# Side-chain replacements in a minibinder against an ABM domain-containing protein

The target, an ABM domain-containing protein from Actinomycetes, was represented by this sequence: MKFTMLTLRPAPGRVDDLIAYYRAAGILEASGALSSQVLVPDDDPGTVVVTALWADPAAYAAWQNSPERLEFSRGMTPFFGSADSAHTREFQAEHGYVPAT

The starting design was a helical minibinder of 77 residues: SIEEKAEEILRLAKENKEDRKWMLFVMQSNPQLRLFIAEKLIKGGLNLTEEEVKEIARIMERDGNPYFKEVLEKALR

The predicted pose of the binder on its target:
């Protein structure tokens, strides 16, 4: 499995707007990820972290190349003001646990 | 195709400031499109400001490709 982490640094005061956009546009639901979350670090409330677990690298690549992701990225641009607005990390998932039900 | 998407993003970035900001955001958030957009910028696709060149160079350095950074800075001046 593949895991991805997108770290987003919106302009001051825009964190809640970015989160509301994720929720209203249904971005996580459109991704095809096995699971996905929008997180705010407890020690860095000006940052938004979007995590996703993917069945394989091809599932993530399909999302990255999708017209929907590009359109969502265009729609969120107004929430950002600085050069260091986004950073992606990719992980090979070596172990995990999810309850069956 | 990914090359066609990179061409369209570059075309839109040429036409207005908001889409140029979007192009830079895509380069920060999408490693695959980043490389295709960077290749087209090297071929002289846009007149970027010195600040924009520095931002793109830093993004490419994150990929661990300092040659690409140097070539890009040279091509965009």

The site combined a helical stretch of the target, from Gln64 to Thr77, with a loop spanning Phe80 to Ser85 and strand residues including Leu8 and Ala86 to Thr88. The binder's second helix lay across it, flanked by residues from the other three helices. All structures and binding outcomes described here were computed, not measured. Each round started from the running best and was compared with it.

## Round 1: Tyr21, Asp22 and Val25

Following the introduction of tyrosine in place of Lys21, aspartate in place of Trp22 and valine in place of Phe25, predicted binding was severely impaired. Lys21 had hydrogen-bonded to the target backbone, Trp22 had covered target Leu70, Ser73 and Arg74, and Phe25 had nestled among target Leu8, Met76 and Phe80. The variant could not be placed reliably, perhaps because both rings were gone, although no replacement was isolated.

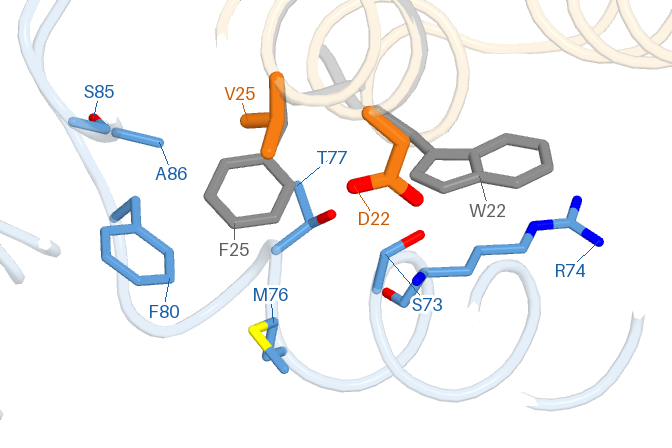
Valine in place of Phe25 and aspartate in place of Trp22 are overlaid on the earlier pose, with old side chains gray, new ones orange and target residues, including Arg74 and Phe80, blue. In every panel, a dashed line is a polar contact in that particular model; the description keeps to bonds found in a majority of the models.

## Round 2: Val28 and His32

The binder with valine in place of Gln28 and histidine in place of Gln32 was a far weaker predicted hit than the running best. Gln28 had hydrogen-bonded to the backbone of target Ala83, Ser85 and Ala86, and Gln32 to target Asn65. No dependable pose emerged. Valine's side chain cannot form such bonds, which may explain part of the loss.

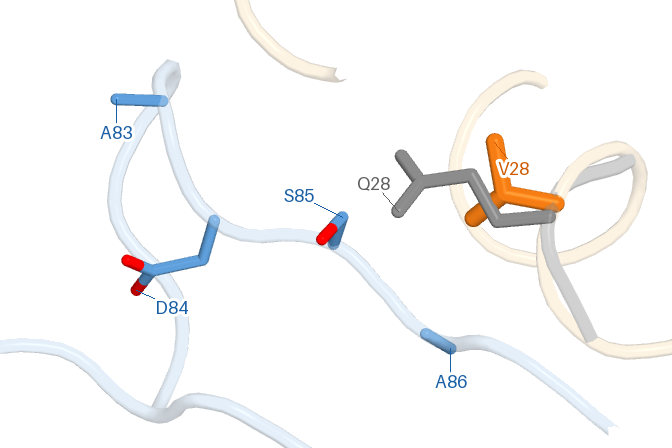
Valine in place of Gln28, beside target Ala83 to Ala86.

## Round 3: Gln19

The predicted consequence of glutamine in place of Asp19 was a loss in binding. Asp19, on the second helix, had formed a salt bridge with target Arg74. The neutral amide left the pose uncertain, suggesting that the charge pair helped position the binder.

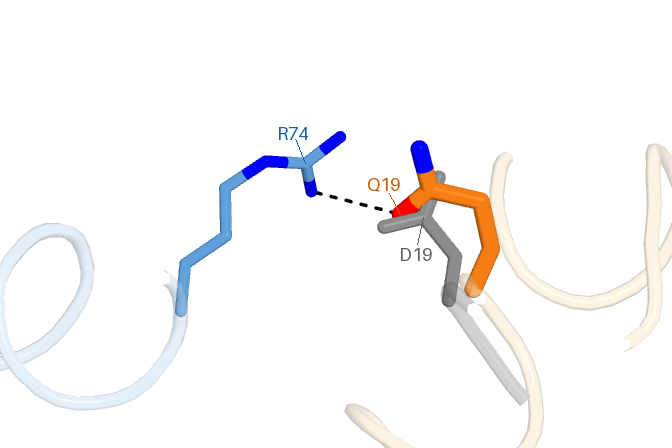
Glutamine in place of Asp19, beside target Arg74.

## Round 4: Arg33

When arginine was put in place of Leu33, predicted binding fell sharply. This third-helix leucine had only grazed target Gln64 and Leu70, and the variant had no reliable pose, so contacts explained little. A long, charged side chain may have disturbed the binder's own packing.

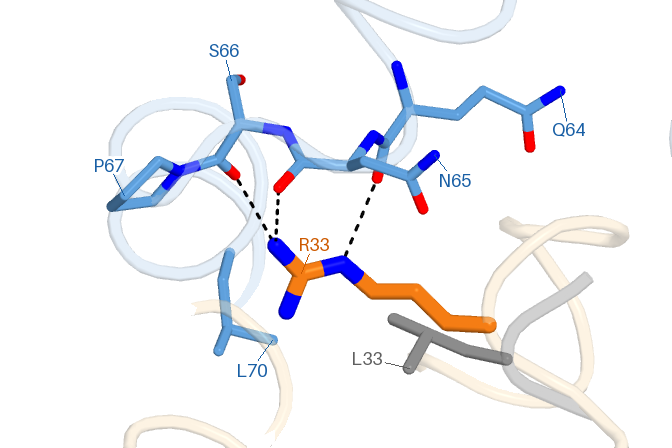
Arginine in place of Leu33, near target Gln64, Pro67 and Leu70.

## Round 5: Asp2, Arg22 and Ser31

Modelled with the target, the variant with aspartate in place of Ile2, arginine in place of Trp22 and serine in place of Pro31 seemed a much weaker binder. Ile2 and Pro31 had made only marginal contact, whereas Trp22 had rested on the target helix and hydrogen-bonded to its Ser73. Repulsion between the new arginine and target Arg74 was plausible, but there was no trustworthy complex to confirm it.

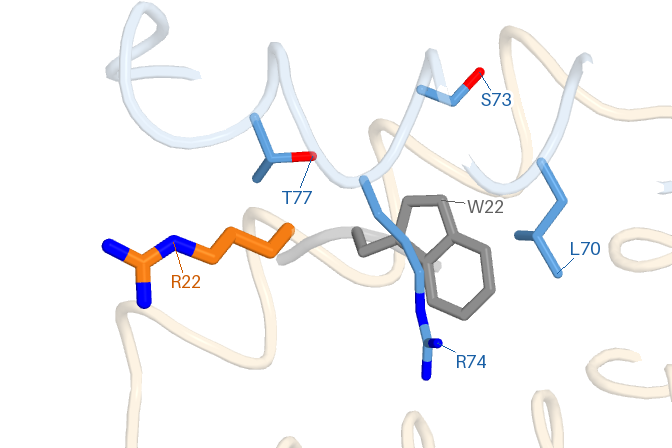
Arginine in place of Trp22, near target Leu70, Ser73 and Arg74.

## Round 6: His5 and Gln12

The variant with histidine in place of Lys5 and glutamine in place of Leu12 behaved in the model much like the running best. On the first helix, His5 preserved lysine's hydrogen bond to the backbone of target Asn65 and its packing against target Leu70. Gln12 added a hydrogen bond to target Arg74 without evident benefit. Neither replacement was kept.

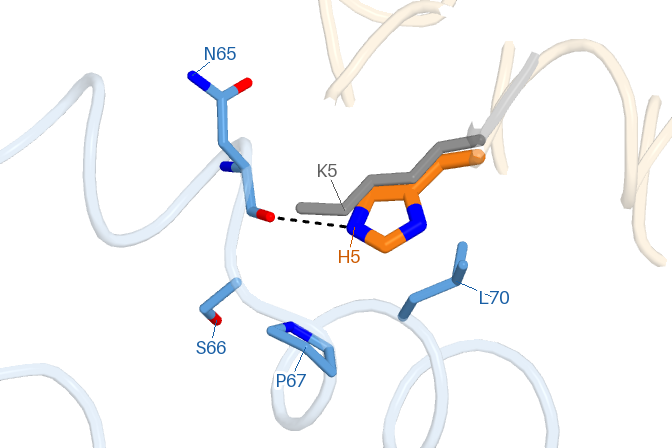
Histidine in place of Lys5, beside target Asn65 and Leu70.

## Round 7: Arg21

With arginine in place of Lys21, the complex showed essentially unchanged predicted binding. Arginine retained the hydrogen bond to the backbone of target Phe80 but gave up lysine's contacts with target Thr77. Either long, positive side chain apparently suited this position, and the starting design remained the running best.

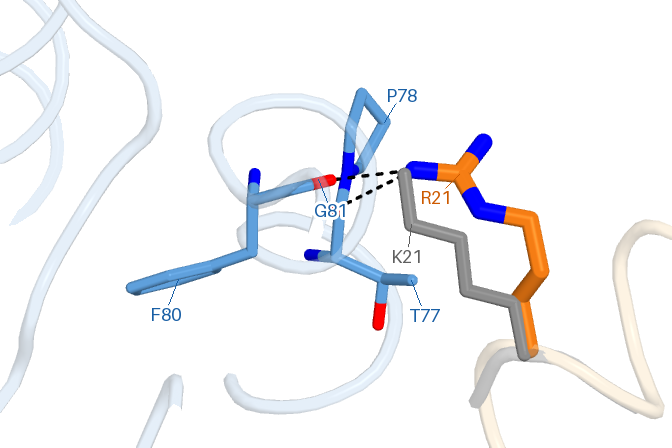
Arginine in place of Lys21, near target Thr77 and Phe80.

## Round 8: Asn32 and Val55

The binder with asparagine in place of Gln32 and valine in place of Glu55 was a stronger predicted hit. Asn32 kept the hydrogen bond to target Asn65 and also leaned against target Gln64. On the fourth helix, Val55 touched target Asp84 as well as Ala83, and removing a negative charge beside that aspartate may have eased repulsion. Both replacements were carried forward, their separate contributions unknown.

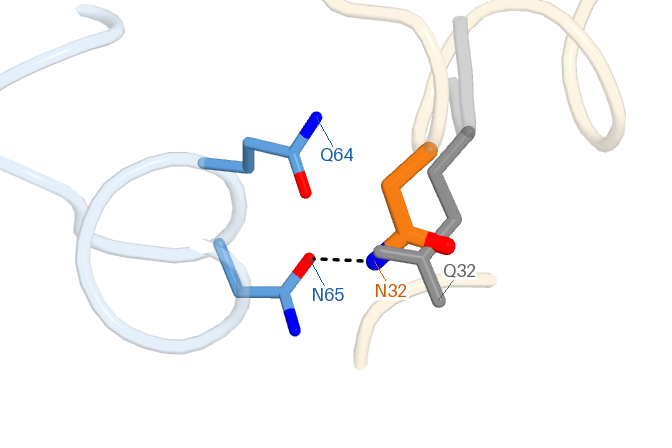
Asparagine in place of Gln32, beside target Gln64 and Asn65.

## Round 9: Gly1, Pro2 and Val18

Glycine in place of Ser1, proline in place of Ile2 and valine in place of Glu18 brought a large predicted loss in complex formation. None of these positions did more than brush the target, before or after. The harm seemed indirect: Asp19 lost its salt bridge with target Arg74, while Lys21 and Trp22 lost contacts with target Thr77.

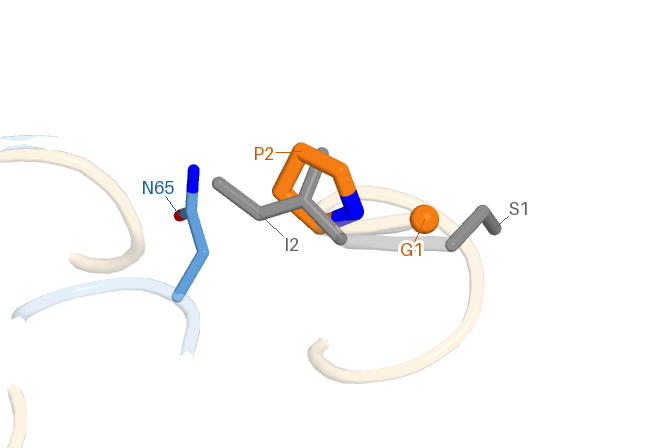
Glycine in place of Ser1 and proline in place of Ile2, with target Asn65.

## Round 10: Asn29 and Ala58

With asparagine in place of Ser29 and alanine in place of Arg58, binding was expected to go down. Position 29 still hydrogen-bonded through its backbone to target Arg69, but alanine could not reproduce Arg58's salt bridge and packing with target Asp84. Packing against target Gln64 also diminished. The missing charge pair was a plausible cause, though untested alone.

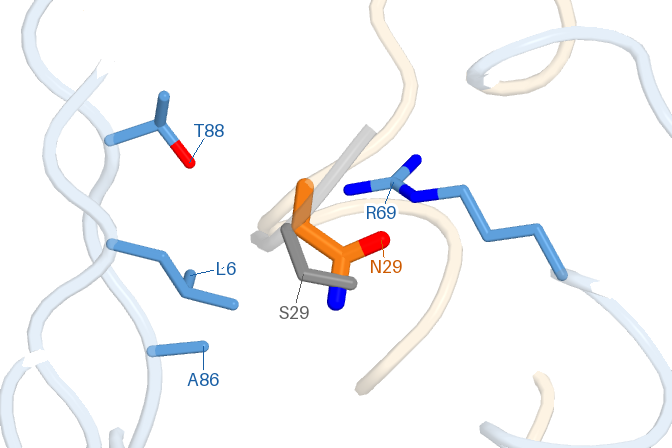
Asparagine in place of Ser29, among target Leu6, Arg69, Ala86 and Thr88.

## Round 11: Glu22, Ser31 and Glu34

In the modelled complex, the variant with glutamate in place of Trp22, serine in place of Pro31 and glutamate in place of Arg34 appeared far weaker. Glu22 formed a salt bridge with target Arg74, but Asp19 lost its own, and tryptophan's contacts with target Leu70 and Ser73 disappeared. Ser31 traded packing against target Thr88 for a hydrogen bond to target Gln64, while Glu34 made no lasting contact. The new polar bonds apparently could not offset these losses.

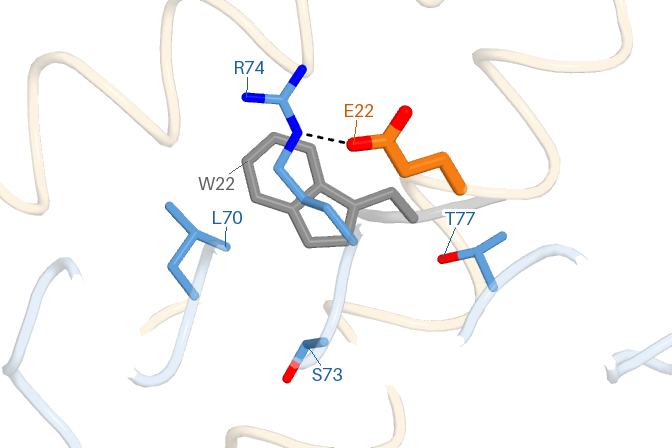
Glutamate in place of Trp22, near target Leu70, Arg74 and Thr77.

## Round 12: Ile25 and His34

The variant with isoleucine in place of Phe25 and histidine in place of Arg34 behaved as a compromised binder in the prediction. Phenylalanine had reached target Leu8, Ser73, Met76, Thr77, Phe80 and Ala86. Isoleucine reached only Thr77 and Phe80, suggesting that it was too small for this largely hydrophobic patch. His34 lost a glancing contact with target Thr88 and may also have contributed.

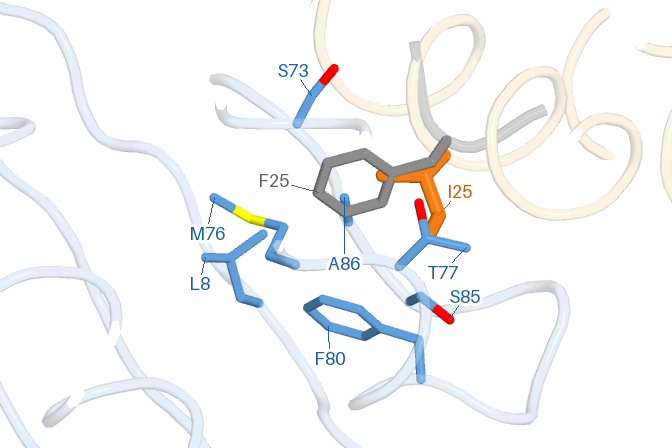
Isoleucine in place of Phe25, with target Leu8, Met76, Thr77 and Phe80.

## Round 13: Leu22

Following the introduction of leucine in place of Trp22, predicted binding was about the same. Leucine lay against target Ser73, Arg74 and Thr77 without tryptophan's hydrogen bond, while target Leu70 lost several binder partners and gained Ile9. A smaller hydrophobic side chain thus seemed sufficient, but the running best stayed as it was.

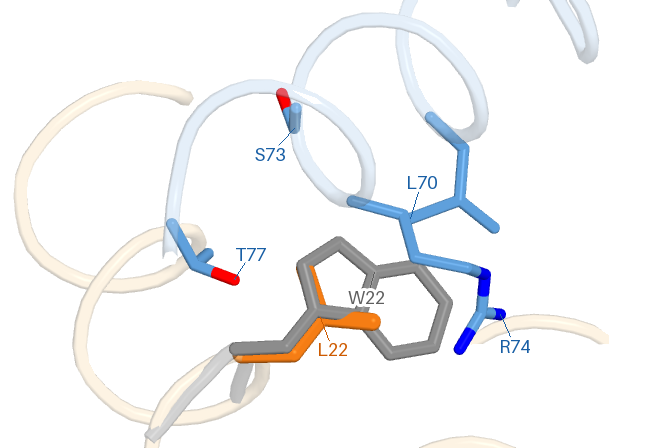
Leucine in place of Trp22, beside target Ser73, Arg74 and Thr77.

## Round 14: Glu19, Ile28 and Asn31

The binder with glutamate in place of Asp19, isoleucine in place of Gln28 and asparagine in place of Pro31 was a much weaker predicted hit. Glu19 preserved the salt bridge with target Arg74. Ile28 touched target Ala83 and Ala86 but lacked glutamine's hydrogen bonds to the target backbone, and Asn31 lost proline's packing against target Thr88. As in round 2, a nonpolar residue at position 28 was a likely contributor.

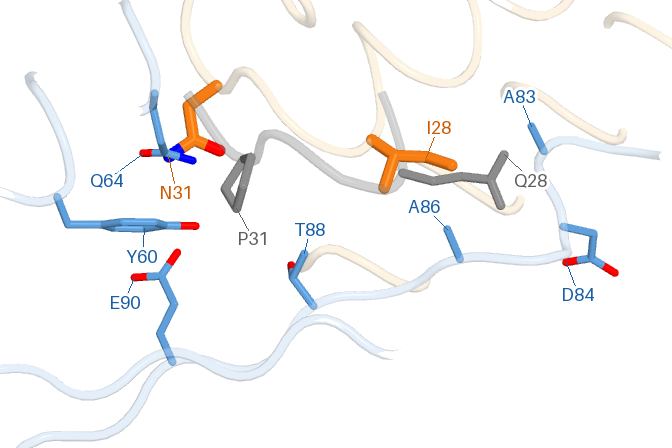
Isoleucine in place of Gln28 and asparagine in place of Pro31, near target Gln64, Ala83, Ala86 and Thr88.

## Round 15: Gly1, Pro2 and Leu22

The predicted consequence of glycine in place of Ser1, proline in place of Ile2 and leucine in place of Trp22 was a gain in binding, and all three were carried forward. Pro2 settled against target Asn65, which isoleucine had only skimmed, and Leu22 covered target Leu70, Ser73 and Arg74. Ile9 also reached target Leu70, while Ser29 and Asn30 gained hydrogen bonds to target Thr88 and Gln64, respectively.

Leu22 alone had been neutral, so the gain apparently needed the amino-terminal changes. Their presence here also cast suspicion on Val18 in round 9.

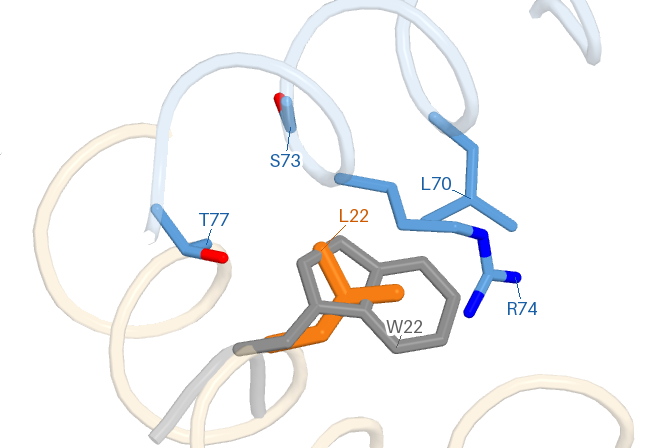
Leucine in place of Trp22, beside target Leu70, Ser73 and Arg74.

## Round 16: Met12 and Leu21

When methionine was put in place of Leu12 and leucine in place of Lys21, predicted binding dropped steeply. Leu12 had scarcely met target Arg74, whereas Lys21 had hydrogen-bonded to the backbone of target Thr77 and Phe80. Losing lysine's charged tip may have mattered, but the variant's pose was too uncertain to interpret.

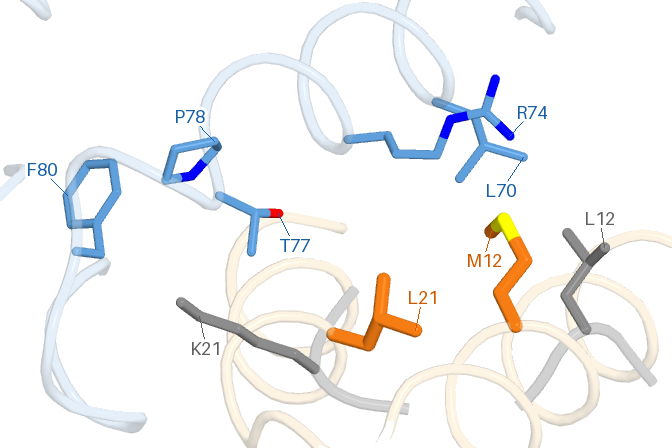
Methionine in place of Leu12 and leucine in place of Lys21, near target Arg74, Thr77 and Phe80.

## Round 17: Leu21 and Phe28

Modelled with the target, the variant with leucine in place of Lys21 and phenylalanine in place of Gln28 seemed a far weaker binder. Both original side chains had hydrogen-bonded to the target backbone in and around the loop, which neither new one could do. No convincing pose was found, and the effects could not be separated.

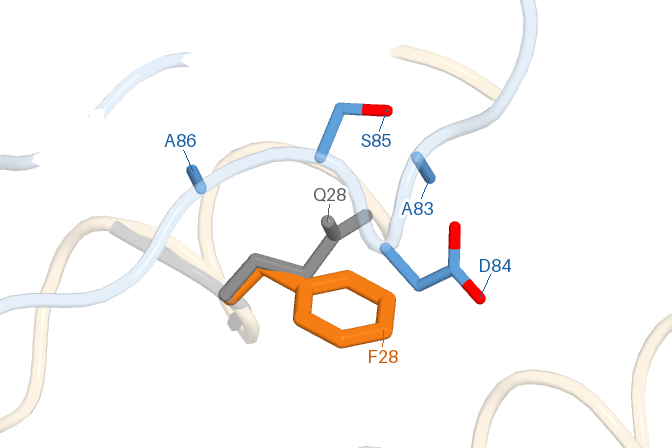
Phenylalanine in place of Gln28, beside target Ala83 to Ala86.

## Round 18: Tyr26

The variant with tyrosine in place of Val26 behaved as a severely compromised binder in the model. Valine had lightly touched target Leu70, whereas tyrosine hydrogen-bonded to its backbone and pressed against both it and target Ser73. However, Pro2, Ile9 and Lys21 lost contacts with target Asn65, Leu70 and Thr77, respectively. The bulky ring probably made its own contacts at the expense of the wider fit.

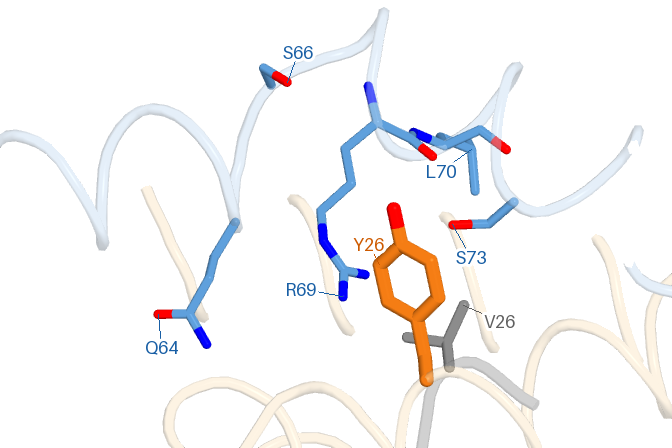
Tyrosine in place of Val26, near target Arg69, Leu70 and Ser73.

## Round 19: Gln32

Following the return of glutamine in place of Asn32, the complex showed improved predicted binding, and the replacement was kept. Gln32 maintained the contacts with target Gln64 and Asn65 and added a hydrogen bond from its own backbone to that Gln64, although Lys21 lost its contacts with target Thr77 and Phe80. This reversal hinted that Val55 had driven the gain in round 8, but the surrounding sequence had since changed.

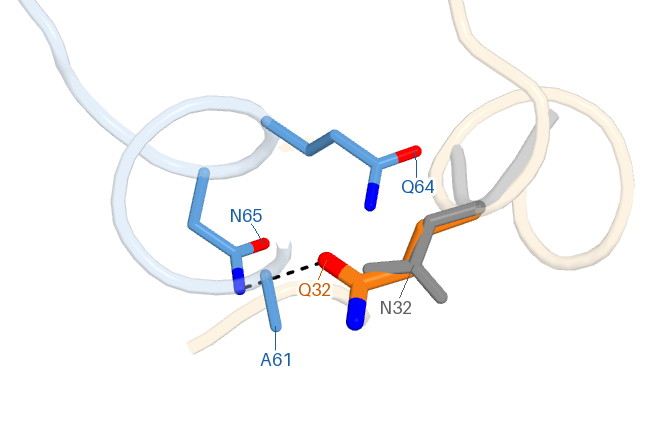
Glutamine in place of Asn32, beside target Ala61, Gln64 and Asn65.

## What the target asked of a binder

The best design overall came from round 19: GPEEKAEEILRLAKENKEDRKLMLFVMQSNPQLRLFIAEKLIKGGLNLTEEEVKVIARIMERDGNPYFKEVLEKALR

It differed from the start by Gly1, Pro2, Leu22 and Val55, had a confidently modelled interface and was predicted to bind far better.

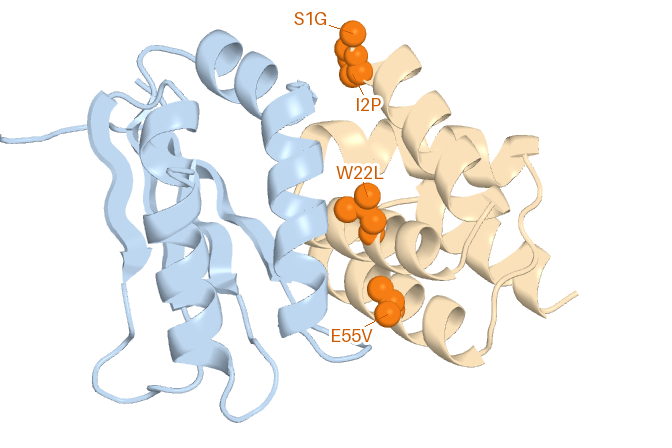
The whole final complex is shown with the target pale blue, the binder pale orange and the side chains that differ from the start as orange spheres.

The predictions favored an interface carried by the binder's second helix. Its core was an aromatic ring at position 25, against target Leu8, Met76 and Phe80, and a hydrophobic residue at 22, leucine or tryptophan, against the target helix. On either side lay an acidic residue at 19 for target Arg74 and glutamine at 28 for the target backbone around Ala86. Lysine or arginine suited position 21, although the final contacts did not explain why.

Around this core, the favored design placed Pro2 and Ile9 against target Asn65 and Leu70, Pro31 against target Thr88 and Glu90, and Gln32 beside target Gln64 and Asn65. Near target Asp84 it offered neutral Val55 and salt bridges from Arg58 and Arg62, the latter never varied.

The predictions argued most directly against removing the charge at binder position 19, or placing a bulky ring at 26 or arginine at 33. Combined replacements also cautioned against charge at 22, smaller side chains at 25 and nonpolar ones at 21 or 28. New contacts tended not to help when they displaced the packing and charge pairs already in place.